Antibody side chains at the surface of the Fyn SH2 domain

The target is the SH2 domain of human tyrosine-protein kinase Fyn: WYFGKLGRKDAERQLLSFGNPRGTFLIRESETTKGAYSLSIRDWDDMKGDHVKHYKIRKLDNGGYYITTRAQFETLQQLVQHYSERAAGLCCRLVVPC

The starting antibody Fv, numbered sequentially along each chain: VH: QVQLQQPGTDLVKPGASVKLSCKASGYSSTFRFTHWVKQRPGQGLEWIGNIFHLNGHTNQNEKFKNKATLTVDKSSSTAYMHLSSLTSEDSAVYYCAIDVNDKDYWGQGTTLTVSS VL: DIVMTQSQKFMSTSVGDRVSVTCKASQNDLDFVAWYQQKPGQSPKALIYSISRRESGVPDRFTGSGSGTDFTLTISDVQSEDLTEYFCEQYDSDTTTFGGGTKLEIK

All structures and binding outcomes here come from computation, and none has been measured.

The first candidate is light-chain T96Y, in CDR-L3, where the threonine makes no steady contact with Fyn. With T96Y, the binder is expected to bind more tightly. The tyrosine hydrogen-bonds to Fyn's T69, as does heavy-chain H35, although a few heavy-chain contacts elsewhere lapse. The longer side chain probably carries a hydroxyl across a gap that threonine cannot span. This becomes the current lead.

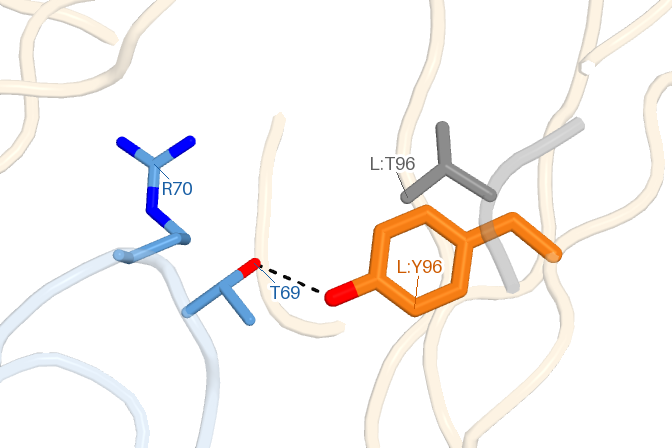
Light-chain T96Y beside Fyn's T69 and R70, with the old side chain gray, the new one orange and target residues blue. Throughout, dashed lines are the polar contacts of just the one model drawn; a bond that most other predictions lack is treated as absent in the text.

Next comes heavy-chain N55T with light-chain Y91H+Y96H. In the lead, N55 hydrogen-bonds to the backbone of Fyn's D61, Y91 rests against Fyn's T68 and R70, and Y96 bonds to Fyn's T69. The combination makes no real difference to predicted binding. Of those contacts, only the one to T68 stays firm. New hydrogen bonds, from heavy-chain D102 to Fyn's H82 and light-chain R53 to the backbone of Fyn's A88, may compensate. The lead stays.

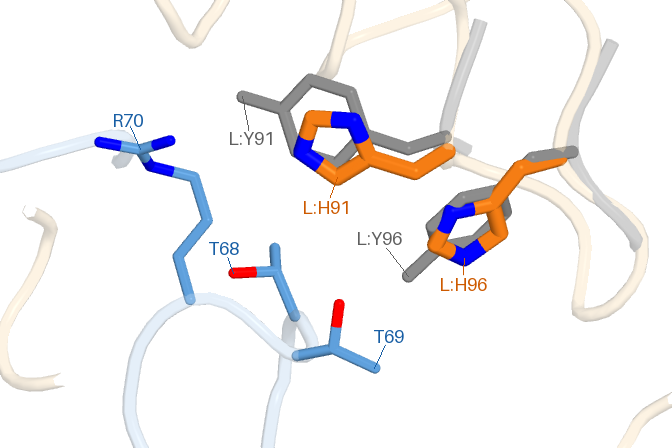
Light-chain Y91H+Y96H with Fyn's T68, T69 and R70.

Light-chain S50T+E55D alters CDR-L2, where S50 lies against Fyn's G89 and E55 forms a salt bridge with Fyn's R70. Predicted affinity for the target worsens. Threonine keeps the G89 contact, but aspartate, a methylene shorter than glutamate, no longer reaches the arginine. That lost reach is the likelier cause, though the replacements are not tested separately, and neither is kept.

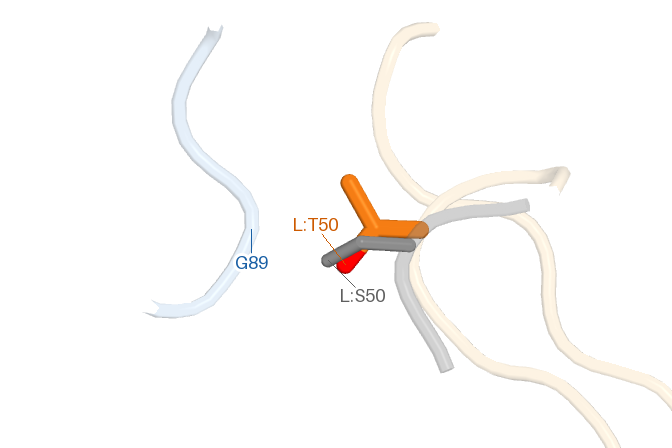
Light-chain S50T next to Fyn's G89.

Heavy-chain F33Y+D99Q changes a CDR-H1 ring that sits on Fyn's Y66, T69 and Q72, and a CDR-H3 aspartate paired with Fyn's R70. All told, this variant is predicted to bind more weakly. The tyrosine trades Y66 for Fyn's L60, and heavy-chain H35 loses its bond to T69. Glutamine still touches R70, while heavy-chain D104 takes over the salt bridge. The added hydroxyl may displace the ring, but the glutamine could also be responsible.

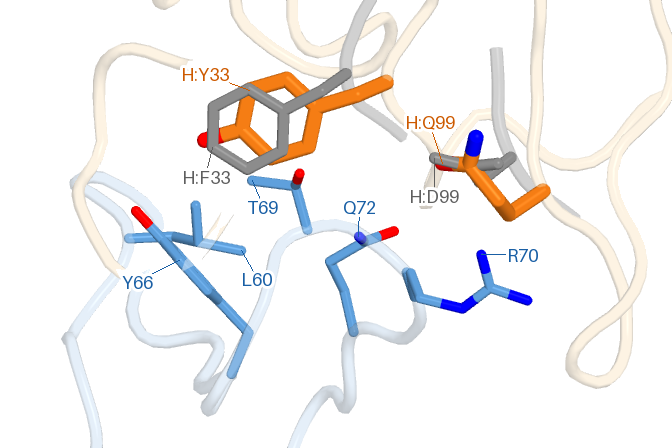
Heavy-chain F33Y+D99Q among Fyn's L60, Y66, T69, R70 and Q72.

The following candidate joins heavy-chain H57R, at a CDR-H2 residue lying on Fyn's L60, with light-chain Y96I, at the tyrosine bonded to Fyn's T69. The modelled interaction suffers badly. Arginine leaves L60 for a hydrogen bond to the backbone of Fyn's K59, and isoleucine only grazes T69. New polar contacts to Fyn's R70 and Y66 do not rescue it. Losing both rings may loosen the fit, though histidine at light-chain 96 was tolerated without the T69 bond.

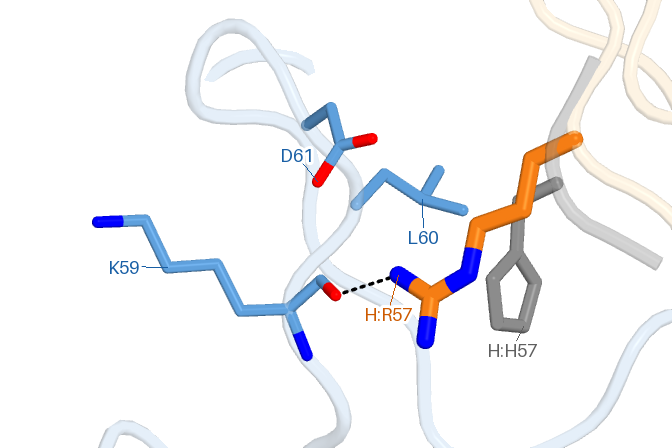
Heavy-chain H57R near Fyn's K59, L60 and D61.

Heavy-chain D99N, on its own, removes the charge from a side chain that both leans on Fyn's R70 and forms a salt bridge with it. Against the current lead, computed binding is about equivalent. Asparagine keeps the shape and the packing, and heavy-chain D104 again supplies a salt bridge. The charge at 99 thus seems dispensable when another acid can step in. The lead is unchanged.

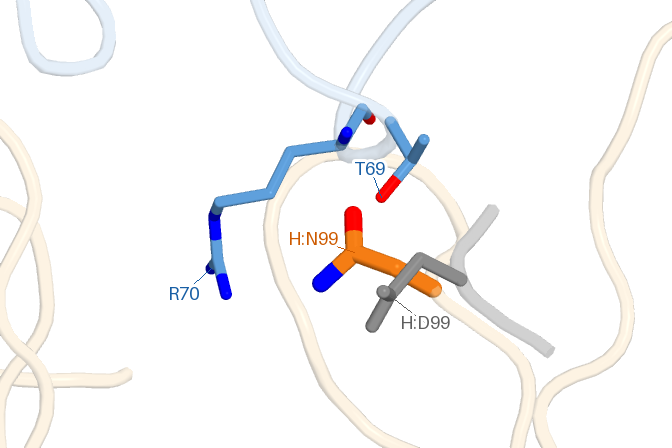
Heavy-chain D99N with Fyn's T69 and R70.

Heavy-chain R32H with light-chain Y91D replaces an arginine that only brushes Fyn's Q72 and the tyrosine lying on Fyn's T68 and R70. With these, the binder is expected to bind about as tightly. The histidine is equally peripheral, and the aspartate gives up the ring's packing while its backbone bonds to Fyn's R58. Heavy-chain D99 loses its salt bridge, but heavy-chain F31 gains Fyn's Q72 and heavy-chain H57 gains Fyn's D61. Gains and losses appear to cancel, and the lead stays.

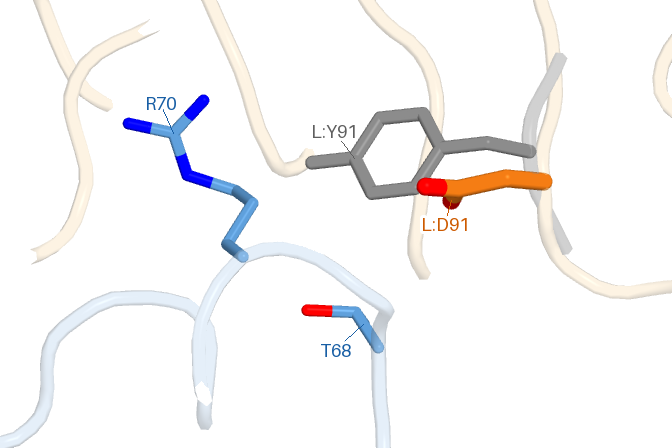
Light-chain Y91D beside Fyn's T68 and R70.

Heavy-chain D99T+D102F removes two CDR-H3 acids that form salt bridges with Fyn's R70; D102 also bonds to it through the backbone. This is expected to impair binding. Threonine stays against the arginine, and phenylalanine spreads over Fyn's R70, A71, H82 and A88. Heavy-chain D104 steps in again, but perhaps cannot cover for both acids, or the branched threonine may fit poorly.

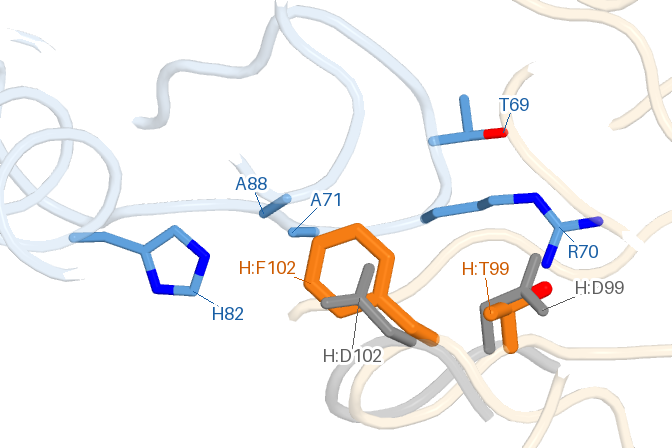
Heavy-chain D99T+D102F with Fyn's T69, R70, A71, H82 and A88.

Heavy-chain H35T+D99S with light-chain D94L touches three polar links: H35's hydrogen bond to Fyn's T69, D99's salt bridge to Fyn's R70, and D94's to Fyn's R58. Affinity for the target is predicted to fall. Threonine loses contact, while serine and leucine lie against their arginines without pairing with them. Heavy-chain D104 picks up R70, but nothing replaces the T69 bond or the R58 bridge, which plausibly explains the decline.

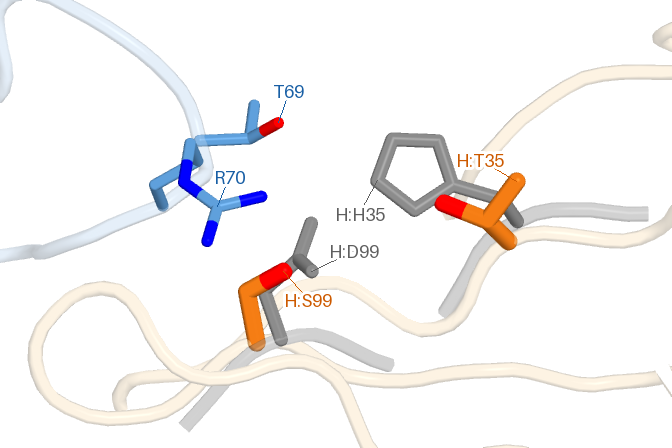
Heavy-chain H35T+D99S near Fyn's T69 and R70.

Heavy-chain F33L+N50Q+D102W changes the ring on Fyn's Y66, T69 and Q72, an asparagine at the fringe of T69, and an acid holding Fyn's R70. Taken together, the variant is computed to bind far more weakly. It finds no reliable pose, so there are no new contacts to explain the result. Leucine may cover too little surface, or tryptophan may be too bulky.

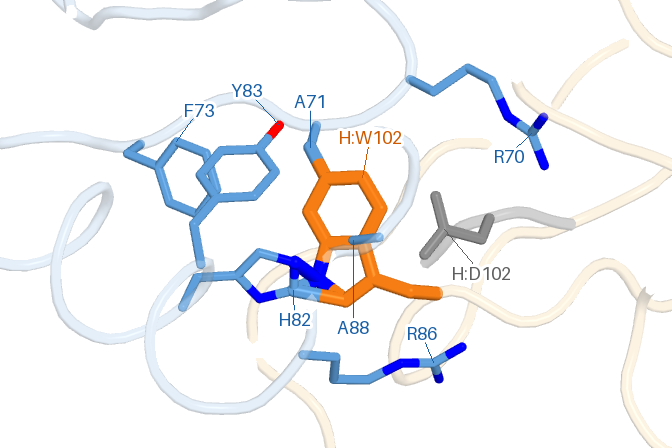
Heavy-chain D102W with Fyn's R70, A71, F73, H82, Y83, R86 and A88.

Heavy-chain F31K is paired with light-chain D94W. The CDR-H1 phenylalanine lies on Fyn's F73 and E74, and the CDR-L3 aspartate pairs with Fyn's R58. The predicted interaction suffers. Lysine forms a salt bridge with E74 but gives up the ring's packing, and tryptophan lies against R58 with no charge to offer. Light-chain Y91 and Y96 also lose contacts. An exposed new ion pair, competing with water, probably cannot repay all this.

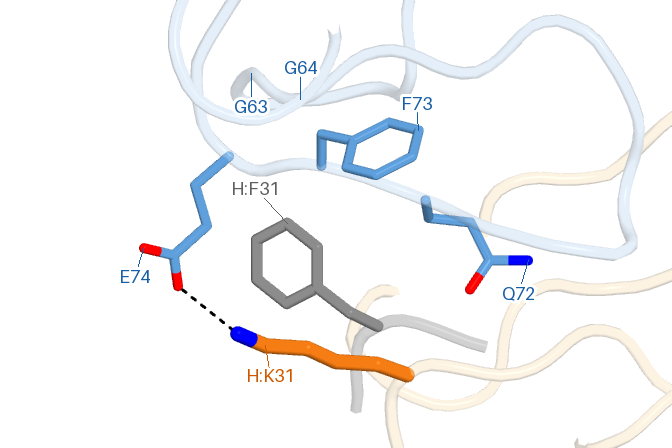
Heavy-chain F31K among Fyn's G63, G64, Q72, F73 and E74.

Light-chain E55D+D94S alters the glutamate paired with Fyn's R70 and the aspartate paired with Fyn's R58. Compared with the current lead, predicted binding is far weaker. No dependable pose emerges. Shortening one acid and removing the other presumably weakens the hold on both arginines at once.

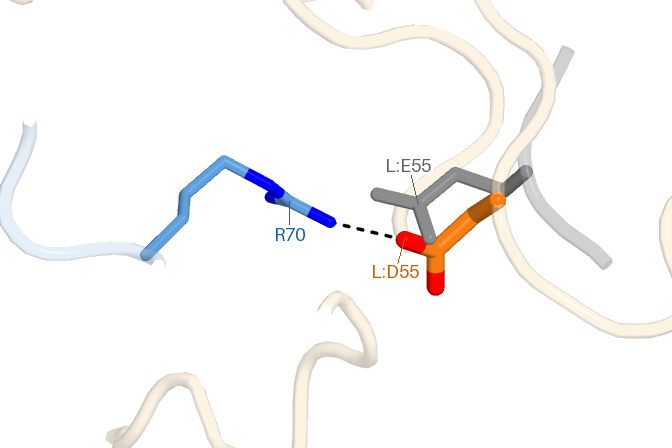
Light-chain E55D beside Fyn's R70.

Light-chain D94N alone turns the acid paired with Fyn's R58 into an amide of nearly the same shape. With D94N, the binder is expected to bind far less tightly. The pose is again uncertain, but a single replacement makes the inference cleaner: this charge seems to matter, unlike that at heavy-chain 99. The candidates with leucine or tryptophan here lost less, perhaps because those side chains can at least pack along the arginine.

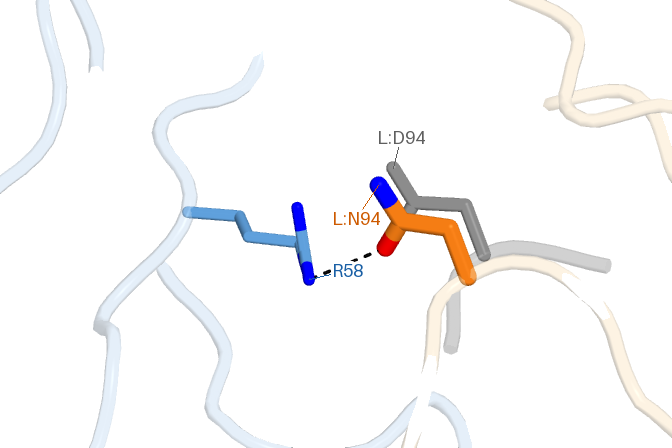
Light-chain D94N facing Fyn's R58.

Next is heavy-chain F31W+D102Y with light-chain R53N. F31 sits on Fyn's F73 and E74, D102 holds Fyn's R70, and R53 touches Fyn's G89 while bonding to the backbone of Fyn's L90. The combination is predicted to improve binding. Tryptophan extends onto Fyn's Q72, and tyrosine covers Fyn's R70, A71, H82 and A88, adding a hydrogen bond to H82 that phenylalanine could not make. Heavy-chain H57 engages Fyn's D61. Meanwhile the asparagine nearly leaves the interface, light-chain Y91 loses R70, and light-chain Y96 loses its bond to Fyn's T69. Broader aromatic packing may outweigh these losses, though no single replacement can be credited. All three enter the new lead.

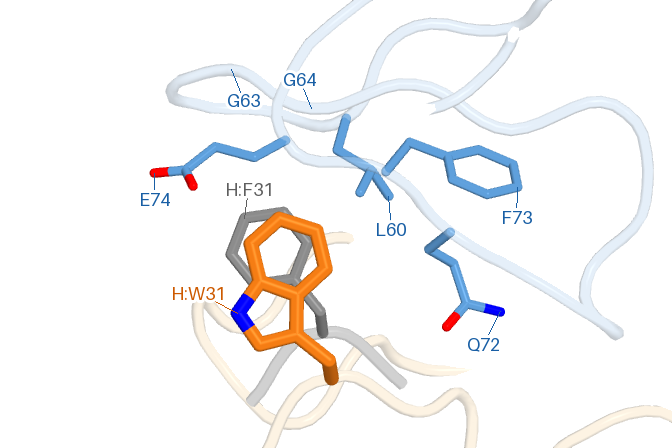
Heavy-chain F31W with Fyn's L60, G63, G64, Q72, F73 and E74.

Heavy-chain F52Y with light-chain F32L changes two phenylalanines, the first on Fyn's L60 and Q72, the second across Fyn's Y55, I67, T68 and L90. Modelled affinity for the target drops sharply. The complex has no trustworthy pose, so the cause is open. A hydroxyl may be unwelcome near L60, or leucine may be too small for the patch that the light-chain ring covers.

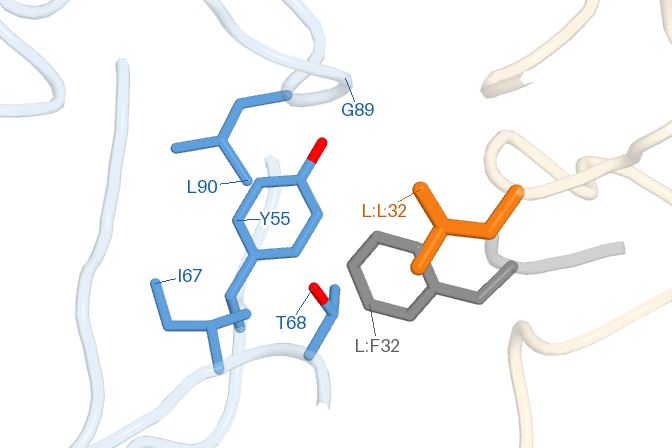
Light-chain F32L among Fyn's Y55, I67, T68, G89 and L90.

Light-chain S50E+Y91P replaces the serine on Fyn's G89 and the tyrosine on Fyn's T68. Overall, this variant is predicted to bind much more weakly. Glutamate still meets G89, while proline makes no steady contact. Since aspartate at 91 was tolerated earlier, losing the ring seems insufficient as an explanation. Proline may distort CDR-L3, or a large charged group may sit badly against the glycine.

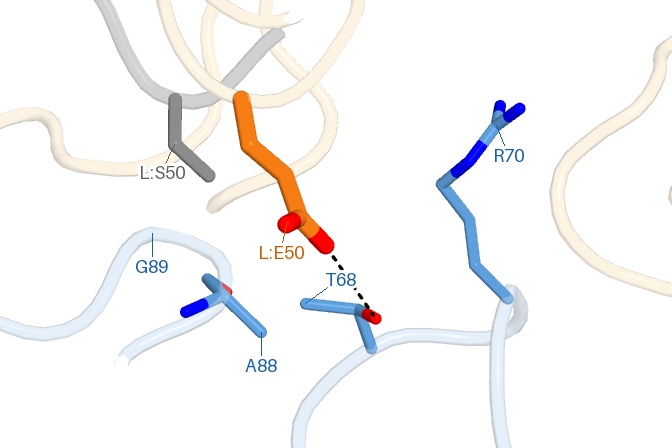
Light-chain S50E near Fyn's T68, R70, A88 and G89.

Heavy-chain Y102N comes with light-chain F32M+Y91F. In the lead, Y102 spans Fyn's R70, A71, H82 and A88, F32 covers Fyn's Y55, I67, T68 and L90, and Y91 touches T68. The computed interaction suffers heavily. Asparagine makes only a backbone bond to R70, and methionine reaches just T68 and Fyn's G89. The phenylalanine at 91 keeps T68 and adds R70, so shrinking coverage at the other two sites is the likelier cause.

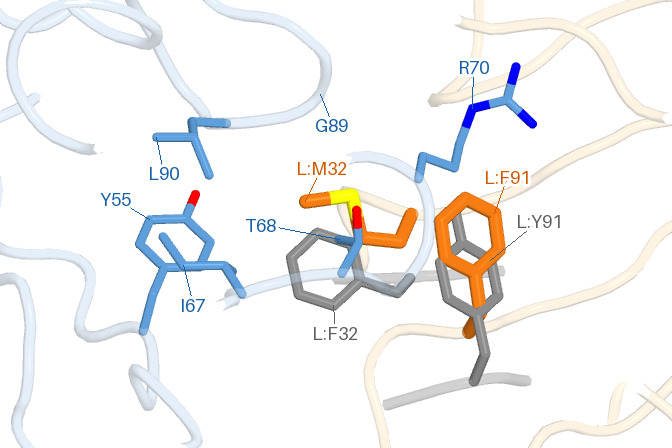
Light-chain F32M+Y91F with Fyn's Y55, I67, T68, R70, G89 and L90.

Heavy-chain D99N is now combined with light-chain Y49W. The aspartate pairs with Fyn's R70, and the framework tyrosine lies against the same arginine. Against the current lead, predicted binding is stronger. Asparagine keeps its packing, tryptophan reaches both R70 and Fyn's A88, and light-chain Y91 returns to R70 with a hydrogen bond, although light-chain E55 loses its salt bridge. D99N alone was neutral in an earlier lead, which points tentatively to the tryptophan; its broad ring suits an arginine's flat, charged end. Both replacements are kept.

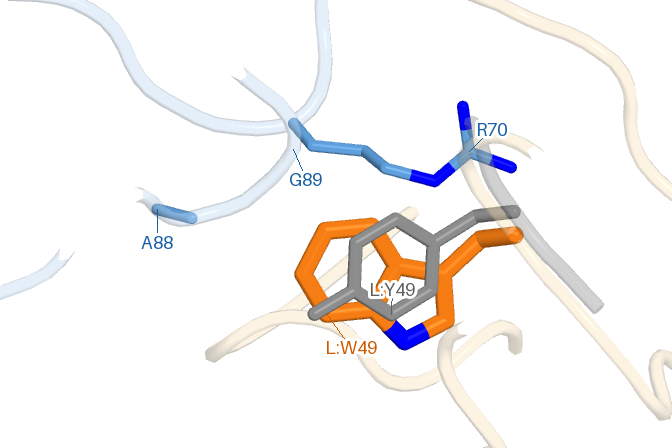
Light-chain Y49W beside Fyn's R70, A88 and G89.

This is the best design of the run, with a confidently modelled interface and predicted binding far stronger than at the start. It carries heavy-chain F31W+D99N+D102Y and light-chain Y49W+R53N+T96Y: VH: QVQLQQPGTDLVKPGASVKLSCKASGYSSTWRFTHWVKQRPGQGLEWIGNIFHLNGHTNQNEKFKNKATLTVDKSSSTAYMHLSSLTSEDSAVYYCAINVNYKDYWGQGTTLTVSS VL: DIVMTQSQKFMSTSVGDRVSVTCKASQNDLDFVAWYQQKPGQSPKALIWSISNRESGVPDRFTGSGSGTDFTLTISDVQSEDLTEYFCEQYDSDTYTFGGGTKLEIK

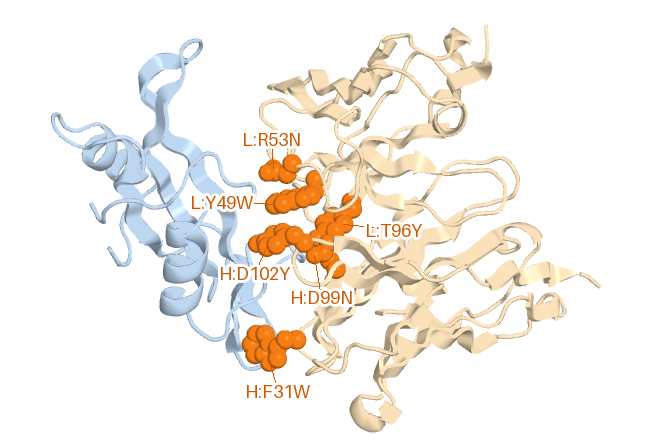
The final complex, with Fyn pale blue, the binder pale orange and side chains that differ from the start as orange spheres.

The predictions favor treating Fyn's two arginines differently. R58 wants an acid, light-chain D94, and every candidate that removed it fared worse. R70 can be held by packing and hydrogen bonding, from light-chain W49 and Y91 and heavy-chain Y102 and N99. Its salt bridges proved expendable as larger rings arrived, although candidates that shortened light-chain E55 before then lost ground.

Elsewhere the models favor broad aromatic side chains: heavy-chain W31 over Fyn's Q72 to E74, heavy-chain F33 and F52 around Fyn's L60 and Q72, and light-chain F32 across Fyn's Y55, I67, T68 and L90. Polar partners complete the fit, with heavy-chain H35 at Fyn's T69, heavy-chain N55 and H57 at Fyn's D61, heavy-chain Y102 at Fyn's H82, and light-chain D31 at Fyn's K53. Tyrosine at light-chain 96 helped on its own, though its T69 bond does not persist.

The clearest thing to avoid is neutralizing light-chain 94. On evidence from combined replacements only, the predictions also discourage swapping rings for non-aromatic side chains at heavy-chain 31, 33, 57 and 102 or light-chain 32 and 96, adding a hydroxyl to heavy-chain F33 or F52, enlarging light-chain S50, and placing proline at light-chain 91.